# A minibinder against a cupin-family mannose-6-phosphate isomerase

A glutamate, set in a loop just beyond a short, alanine-rich helix, was the most distinctive residue of this site. The target was a mannose-6-phosphate isomerase of the cupin superfamily.

Target sequence: MDTHPAKPAAPVNLTAALASFEEVYSPRIVARMNDYDVRIAHTEGEHVWHVHEDTDEFFLVLDGRFDIALRDGEGKESTVVLHKGDVFVVPRGTEHKPSSPGGSILMFEPSGTASTGDRYEGELPDHVDSTTGHELA

Starting minibinder, 81 residues: SLTLPEYIDKALYYVYLFRRELLRAKDKNSPRYRFYEEAGKALRESMKEYVQFRGSGGFSEADFARRLRALVEEIERRAAQ

Predicted starting complex, target first:
Amino acid sequence: MDTHPAKPAAPVNLTAALASFEEVYSPRIVARMNDYDVRIAHTEGEHVWHVHEDTDEFFLVLDGRFDIALRDGEGKESTVVLHKGDVFVVPRGTEHKPSSPGGSILMFEPSGTASTGDRYEGELPDHVDSTTGHELA
Amino acid sequence: SLTLPEYIDKALYYVYLFRRELLRAKDKNSPRYRFYEEAGKALRESMKEYVQFRGSGGFSEADFARRLRALVEEIERRAAQ
């Protein structure tokens, strides 16, 4: 759905937004730009292997550490380690599994994108929220 | 003396700290457990208010900053006991 506000939305302080909820891997939408959501999440523990077939996924690490396990076209795994301030894009079609000892991230992705991708492996852990994004407040 | 952003930084720090303490606690009926639970909730509710109402016509950042400062300082005072 394409919505254009009549005036600019109020600014969102990301630190305050992160402090307003405690769920991990449960993205909140902090802004919308064009057809994209800007989302934030707390990260701790393992996410699931998943893939977005038609959309790239942008990550910025806001705090802590964020590891992304990736599978290449032959199924071989590798891990990208991201620290606070790092930016990284998982290309569409690339299977990946995030994990973190603790931290927070900002994501850019099309509105309506599911947090667990177009498909995912196994049963969702209790700490992973399969969502198209929650409104912040 | 601290600025609003600095108190917001403290709020997130304490929300994280208290969450860890609650997860580690072995006595969930202790006054300390109850303090961490209540303090964490108060900070989250304060931050929800800021997120929800910042920029609205009836919201005063100066008033919010005074209330957040008072909340953080009370939490720090109780934590030091």

All structures and effects on binding were computed rather than measured, and they may be mistaken.

At the start, binder Arg44 formed a salt bridge with that glutamate, target Glu22. The binder's first two helices covered the target helix from Thr15 to Ser20, while binder Tyr16, Arg19 and Arg54 reached target His42, Glu44 and Pro11, respectively. Each variant was made from the best design so far, called the reference, and compared with it.

1. Mutating leucine 12 to methionine and arginine 44 to isoleucine was predicted to stabilize the complex. On the binder's first helix, Met12 lay against target Thr15, Leu18 and Ala19, as leucine had. On the second, Ile44 gave up the salt bridge but stayed against target Glu22 and added Ser20. That packing may have helped, although neither mutation was tested alone. Both were carried forward.

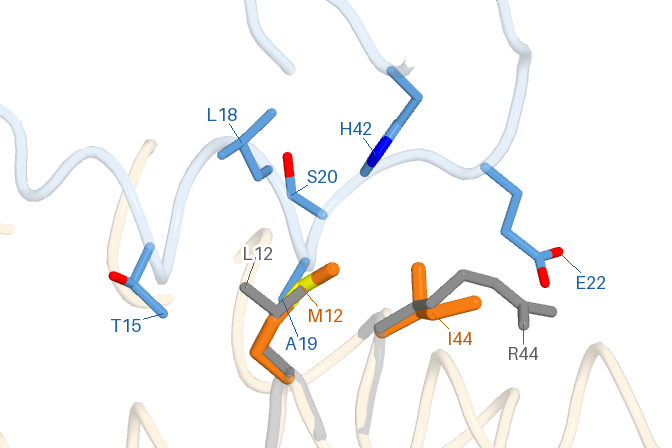
Leucine 12 to methionine and arginine 44 to isoleucine, with old side chains gray, new ones orange, and target residues including Leu18, Ser20 and Glu22 blue. Dashes in these pictures mark polar contacts in a single prediction; the description keeps to bonds found in a majority of the models.

2. Changing leucine 22 to arginine made the binder more likely to bind, by the model. The leucine, on the first helix, had made no lasting contact with the target, whereas the arginine formed a salt bridge with target Glu22. A long, positive side chain probably supplied the charge partner that this glutamate had lost. This variant became the reference.

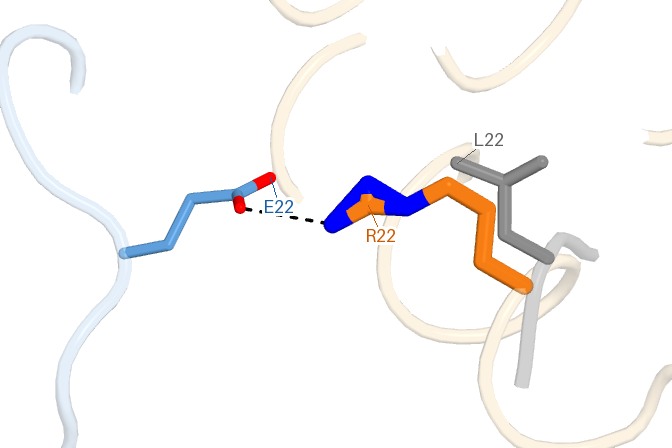
Leucine 22 to arginine, beside target Glu22.

3. Methionine 47 to valine, with arginine 54 to glutamine, was predicted to destabilize the complex greatly. In the reference, Met47 on the second helix covered target Ala16, Ala19 and Ser20, and Arg54 in a binder loop rested on target Pro11 and hydrogen-bonded to its backbone. The variant could not be placed reliably, so its contacts were unknown. Both replacements were shorter and may have fallen out of reach. Neither was kept.

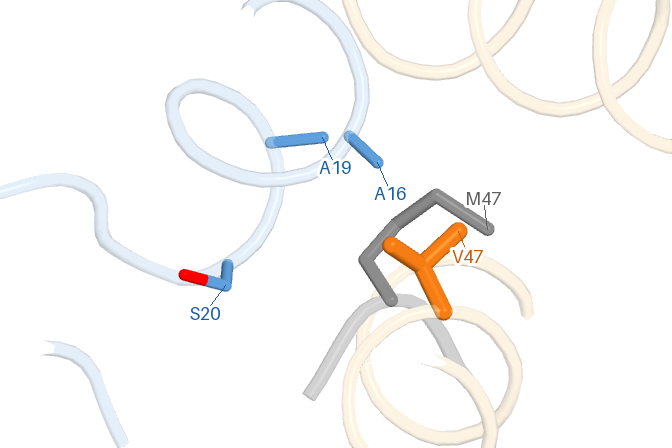
Methionine 47 to valine, with target Ala16, Ala19 and Ser20.

4. With aspartate 9 to glutamate and arginine 54 to proline, the model rated binding far less likely. Glu9, on the binder's first helix, turned a glancing contact with target Thr15 into packing and a hydrogen bond. Binder Pro54, however, lost the hold on target Pro11 and only grazed Ala10. Proline cannot donate a hydrogen bond and restricts the backbone, making it the likelier cause. Contacts gained by binder Arg19 and Lys48 did not compensate, and the reference stood.

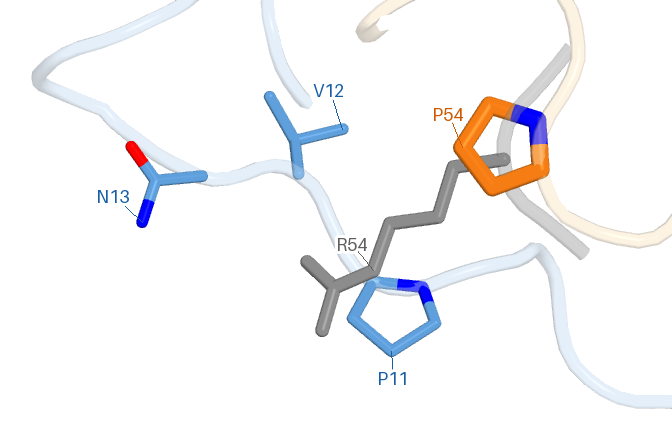
Arginine 54 to proline, near target Pro11, Val12 and Asn13.

5. A large predicted destabilization followed from arginine 19 to glutamate and isoleucine 44 to glutamate. Arg19, on the binder's first helix, had paired with target Glu44 and touched target Glu22, which binder Ile44 also contacted. No dependable arrangement emerged for the variant. Repulsion between the new carboxylates and these acidic target loops was a plausible explanation, though the share of each mutation was unknown. Both were discarded.

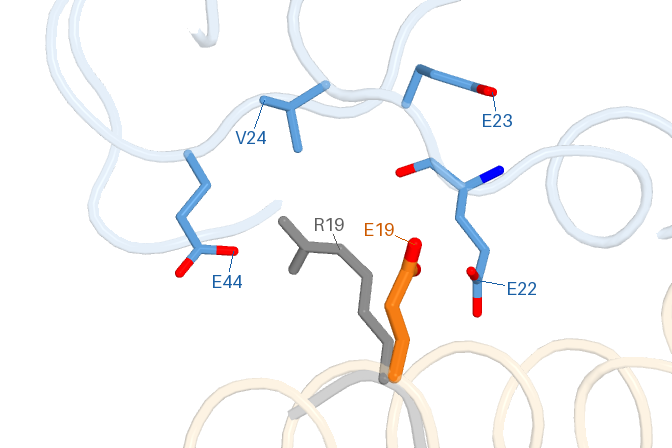
Arginine 19 to glutamate, with the variant laid onto the earlier design's pose near target Glu22, Val24 and Glu44.

6. Arginine 54 to tyrosine, on its own, was predicted to destabilize the complex. The aromatic ring still lay against target Pro11, but the hydrogen bond to that residue's backbone disappeared. Although binder Arg19 gained a bond to the backbone of target Glu22, the result suggested that packing alone was not enough at binder position 54. Arginine was retained.

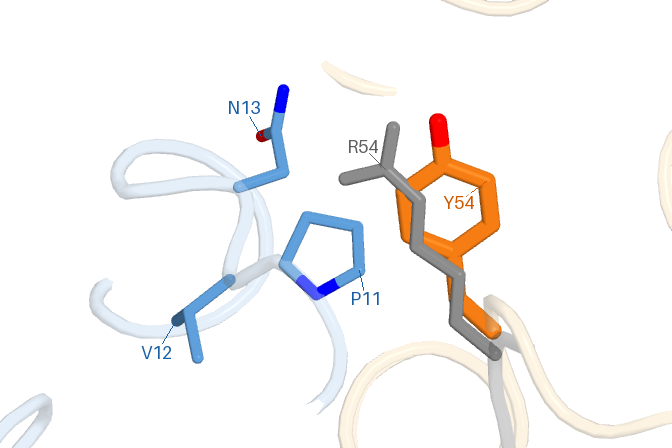
Arginine 54 to tyrosine, alongside target Pro11, Val12 and Asn13.

7. The variant combining methionine 12 to leucine with tyrosine 16 to valine was more likely to bind, by the model. The restored Leu12 kept target Thr15, Leu18 and Ala19 but lost a contact that methionine had acquired with His42. Tyr16, on the binder's first helix, had by then no persistent partner, and valine only brushed target His42. Binder Arg19 gained a hydrogen bond to the backbone of target Glu22. Removing the bulky ring may have let that neighboring arginine settle, but the mutations were not separated. This became the reference.

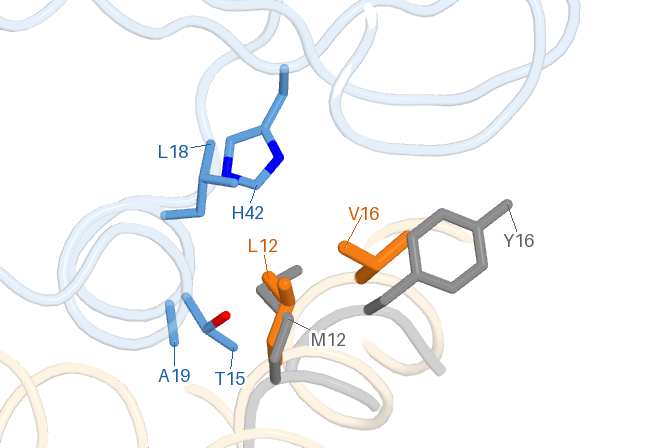
Methionine 12 to leucine and tyrosine 16 to valine, with target Thr15, Leu18, Ala19 and His42.

8. Leucine 12 to isoleucine and arginine 19 to lysine together lowered the predicted stability of the complex. Binder Ile12 met the same target residues as leucine. Lys19 kept its packing and backbone hydrogen bond at target Glu22, but lost target Val24 and the salt bridge with Glu44. Lysine's single amino group probably could not span both loops as arginine's broad guanidinium group had, although branching at position 12 may also have mattered. The reference was unchanged.

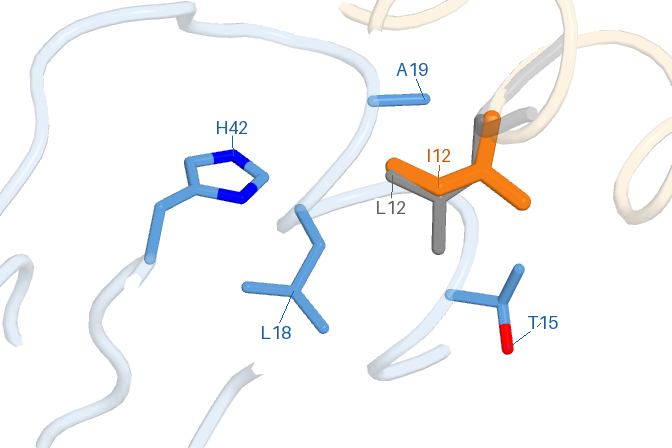
Leucine 12 to isoleucine, facing target Thr15, Leu18, Ala19 and His42.

9. Alanine 11 to glycine left the predicted stability about the same. Either residue at this first-helix position only skimmed target Ala19, so the methyl group apparently contributed little to the interface. A new contact between binder Lys48 and target Ala137 brought no evident benefit, and alanine stayed.

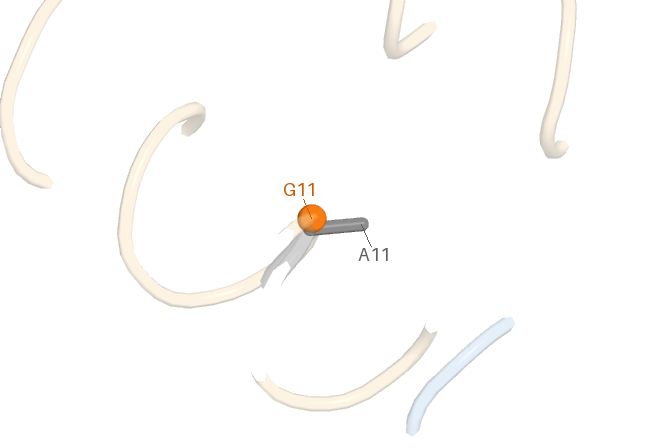
Alanine 11 to glycine, with no target residue close enough to be drawn.

10. After isoleucine 44 to arginine and lysine 48 to arginine, the model found binding about as likely as before. Binder Arg44 kept the packing on target Ser20 and Glu22, added Phe21 and restored its salt bridge with Glu22. Arg48, a turn along the second helix, met target Ser20 as lysine had. The extra bridge may have added little because binder Arg22 already paired with that glutamate. Neither mutation was adopted.

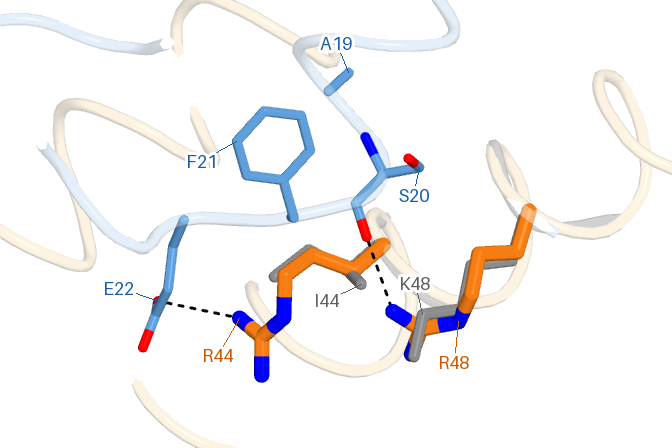
Isoleucine 44 to arginine and lysine 48 to arginine, near target Ser20, Phe21 and Glu22.

11. Leucine 43 to phenylalanine was predicted to be roughly neutral. On the binder's second helix, both side chains made only marginal contact with target Ala19, which suggested that the larger ring had little target surface to cover. Binder Val15 came to rest against that same alanine, without clear effect. The reference kept leucine.

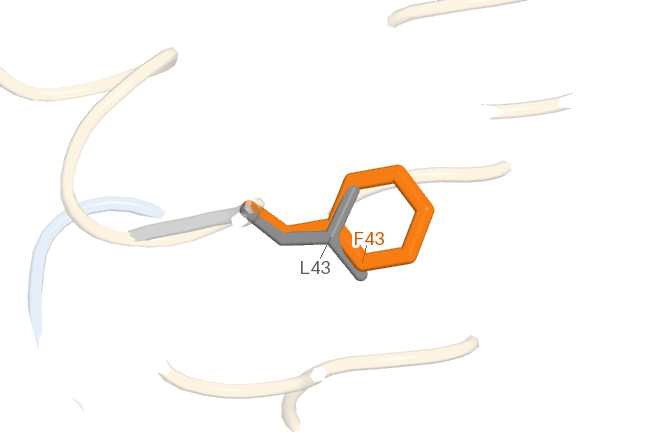
Leucine 43 to phenylalanine, with no target residue near enough to appear.

12. Isoleucine 8 to leucine, paired with valine 15 to phenylalanine, made binding less likely, by the model. On the binder's first helix, Leu8 kept target Thr15 but lost Ala16. Phe15 reached target Ala19 and Phe21 as well as Glu22, valine's partner, yet binder Arg20 lost its salt bridge with target Glu44. The ring may have shifted the helix, gaining local packing at the expense of a charge pair. The variant was set aside.

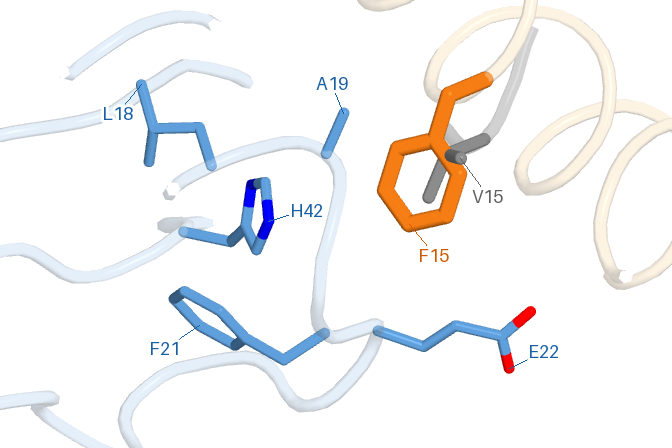
Valine 15 to phenylalanine, among target residues including Ala19, Phe21 and Glu22.

13. Isoleucine 8 to leucine alone produced no appreciable change in predicted stability. Here binder Leu8 lay against both target Thr15 and Ala16, just as isoleucine did. Either aliphatic shape evidently served, which pointed to Phe15, alone or in combination with Leu8, as the liability in the preceding variant. Ile8 remained in the reference.

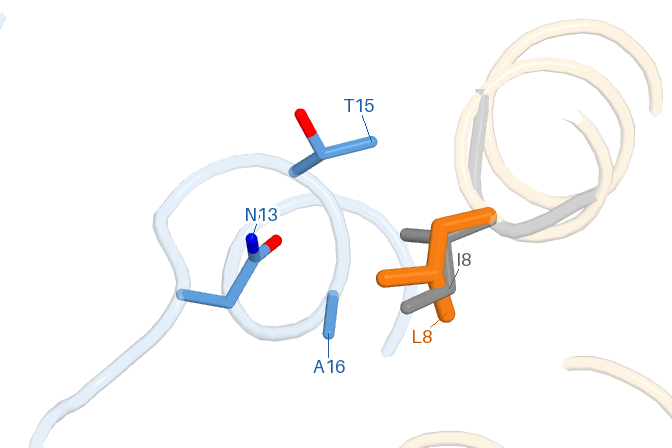
Isoleucine 8 to leucine, next to target Asn13, Thr15 and Ala16.

14. Mutating arginine 22 to tyrosine and isoleucine 44 to glutamine was predicted to destabilize the complex. Both new side chains touched and hydrogen-bonded to target Glu22, and binder Gln44 also met target Ser20 and Phe21. The salt bridge from binder Arg22 was gone, however. Neutral donors seemed a poor substitute for a positive charge beside this carboxylate, though a cost from glutamine could not be excluded. Neither was carried forward.

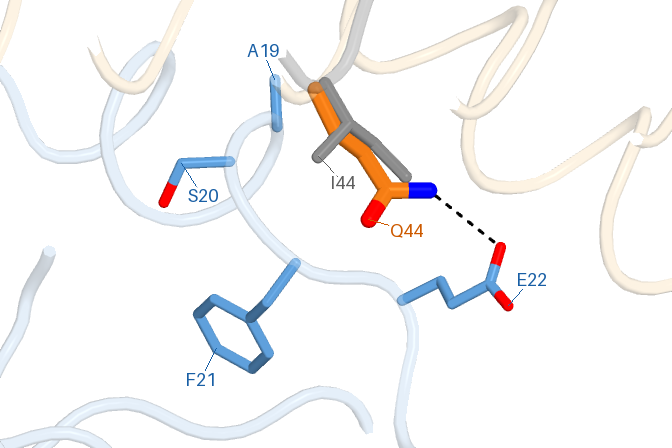
Isoleucine 44 to glutamine, with target Ala19, Ser20, Phe21 and Glu22.

15. By the model, isoleucine 44 to valine with lysine 48 to asparagine left the binder far less likely to bind. Val44 lost target Glu22 and scarcely reached Ala19 and Ser20, while Asn48 no longer held target Ser20. Shortening both side chains probably loosened this part of the second helix, and asparagine's low helix propensity may have added to the damage. The reference stood.

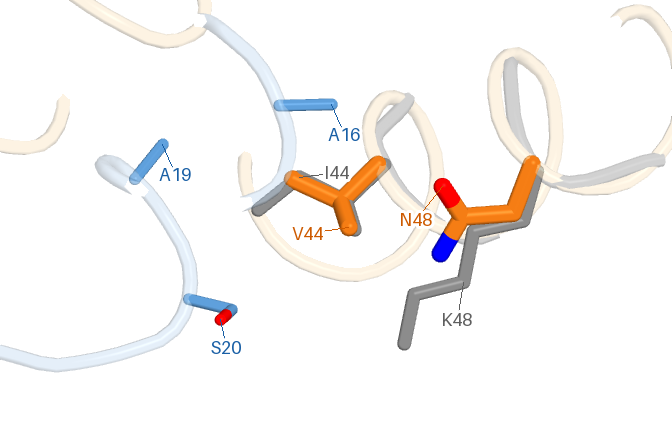
Isoleucine 44 to valine and lysine 48 to asparagine, with the old binder laid onto the new pose near target Ala16, Ala19 and Ser20.

16. Isoleucine 44 to threonine left the modelled likelihood of binding essentially unchanged. Binder Thr44 kept target Ser20 and exchanged Glu22 for Phe21, while binder Lys48 gained target Ala137. Because threonine is close to valine in size, its tolerance suggested that the preceding loss owed more to Asn48, or to the combination, than to a small residue at position 44. Isoleucine was retained.

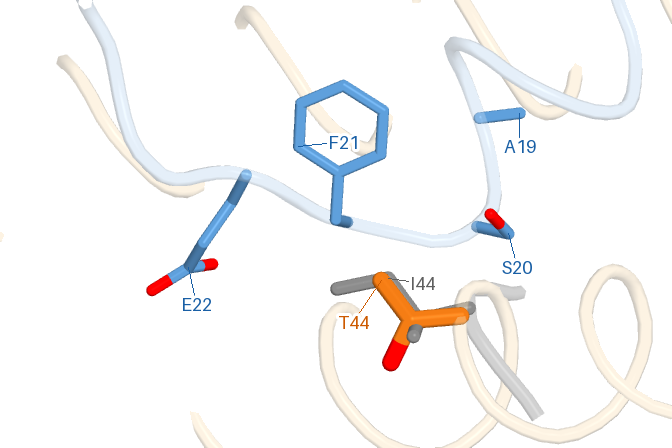
Isoleucine 44 to threonine, beside target Ala19, Ser20, Phe21 and Glu22.

The best design overall was variant 7, which had a confidently modelled interface and was predicted to be far more likely to bind than the start. Its net mutations were tyrosine 16 to valine, leucine 22 to arginine and arginine 44 to isoleucine.

Final sequence: SLTLPEYIDKALYYVVLFRRERLRAKDKNSPRYRFYEEAGKALIESMKEYVQFRGSGGFSEADFARRLRALVEEIERRAAQ

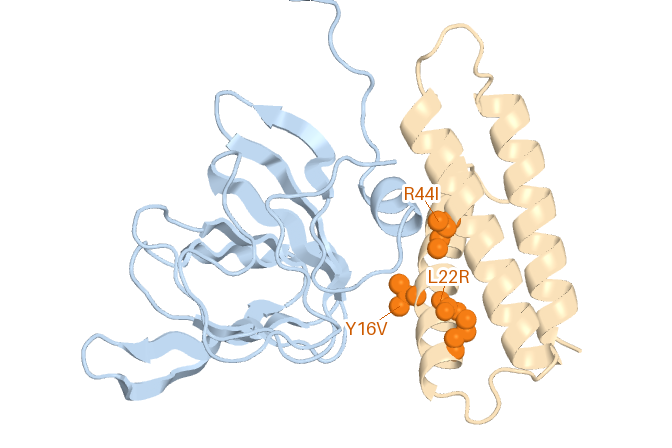
The whole final complex, with the target pale blue, the binder pale orange and the side chains that differ from the start as orange spheres.

The predictions favored a binder that covered the target's short helix with mostly nonpolar side chains and met its acidic loops with positive charge. Binder Ile8, Leu12, Met47, Tyr50 and Val51 supplied the cover, with the long Lys48 against target Ser20. Binder Arg19 and Arg20 paired with target Glu44, binder Arg22 paired with target Glu22, and binder Arg54 offered both packing and a hydrogen bond to target Pro11. Valine suited binder positions 15 and 16, while position 44 accepted isoleucine, threonine or, alongside Arg48, arginine.

The predictions disfavored replacing binder Arg54. On the less certain evidence of paired mutations, they also argued against acidic residues facing the target glutamates, lysine at binder position 19, an uncharged residue at 22, a bulky ring at 15, and shorter side chains at 47 and 48.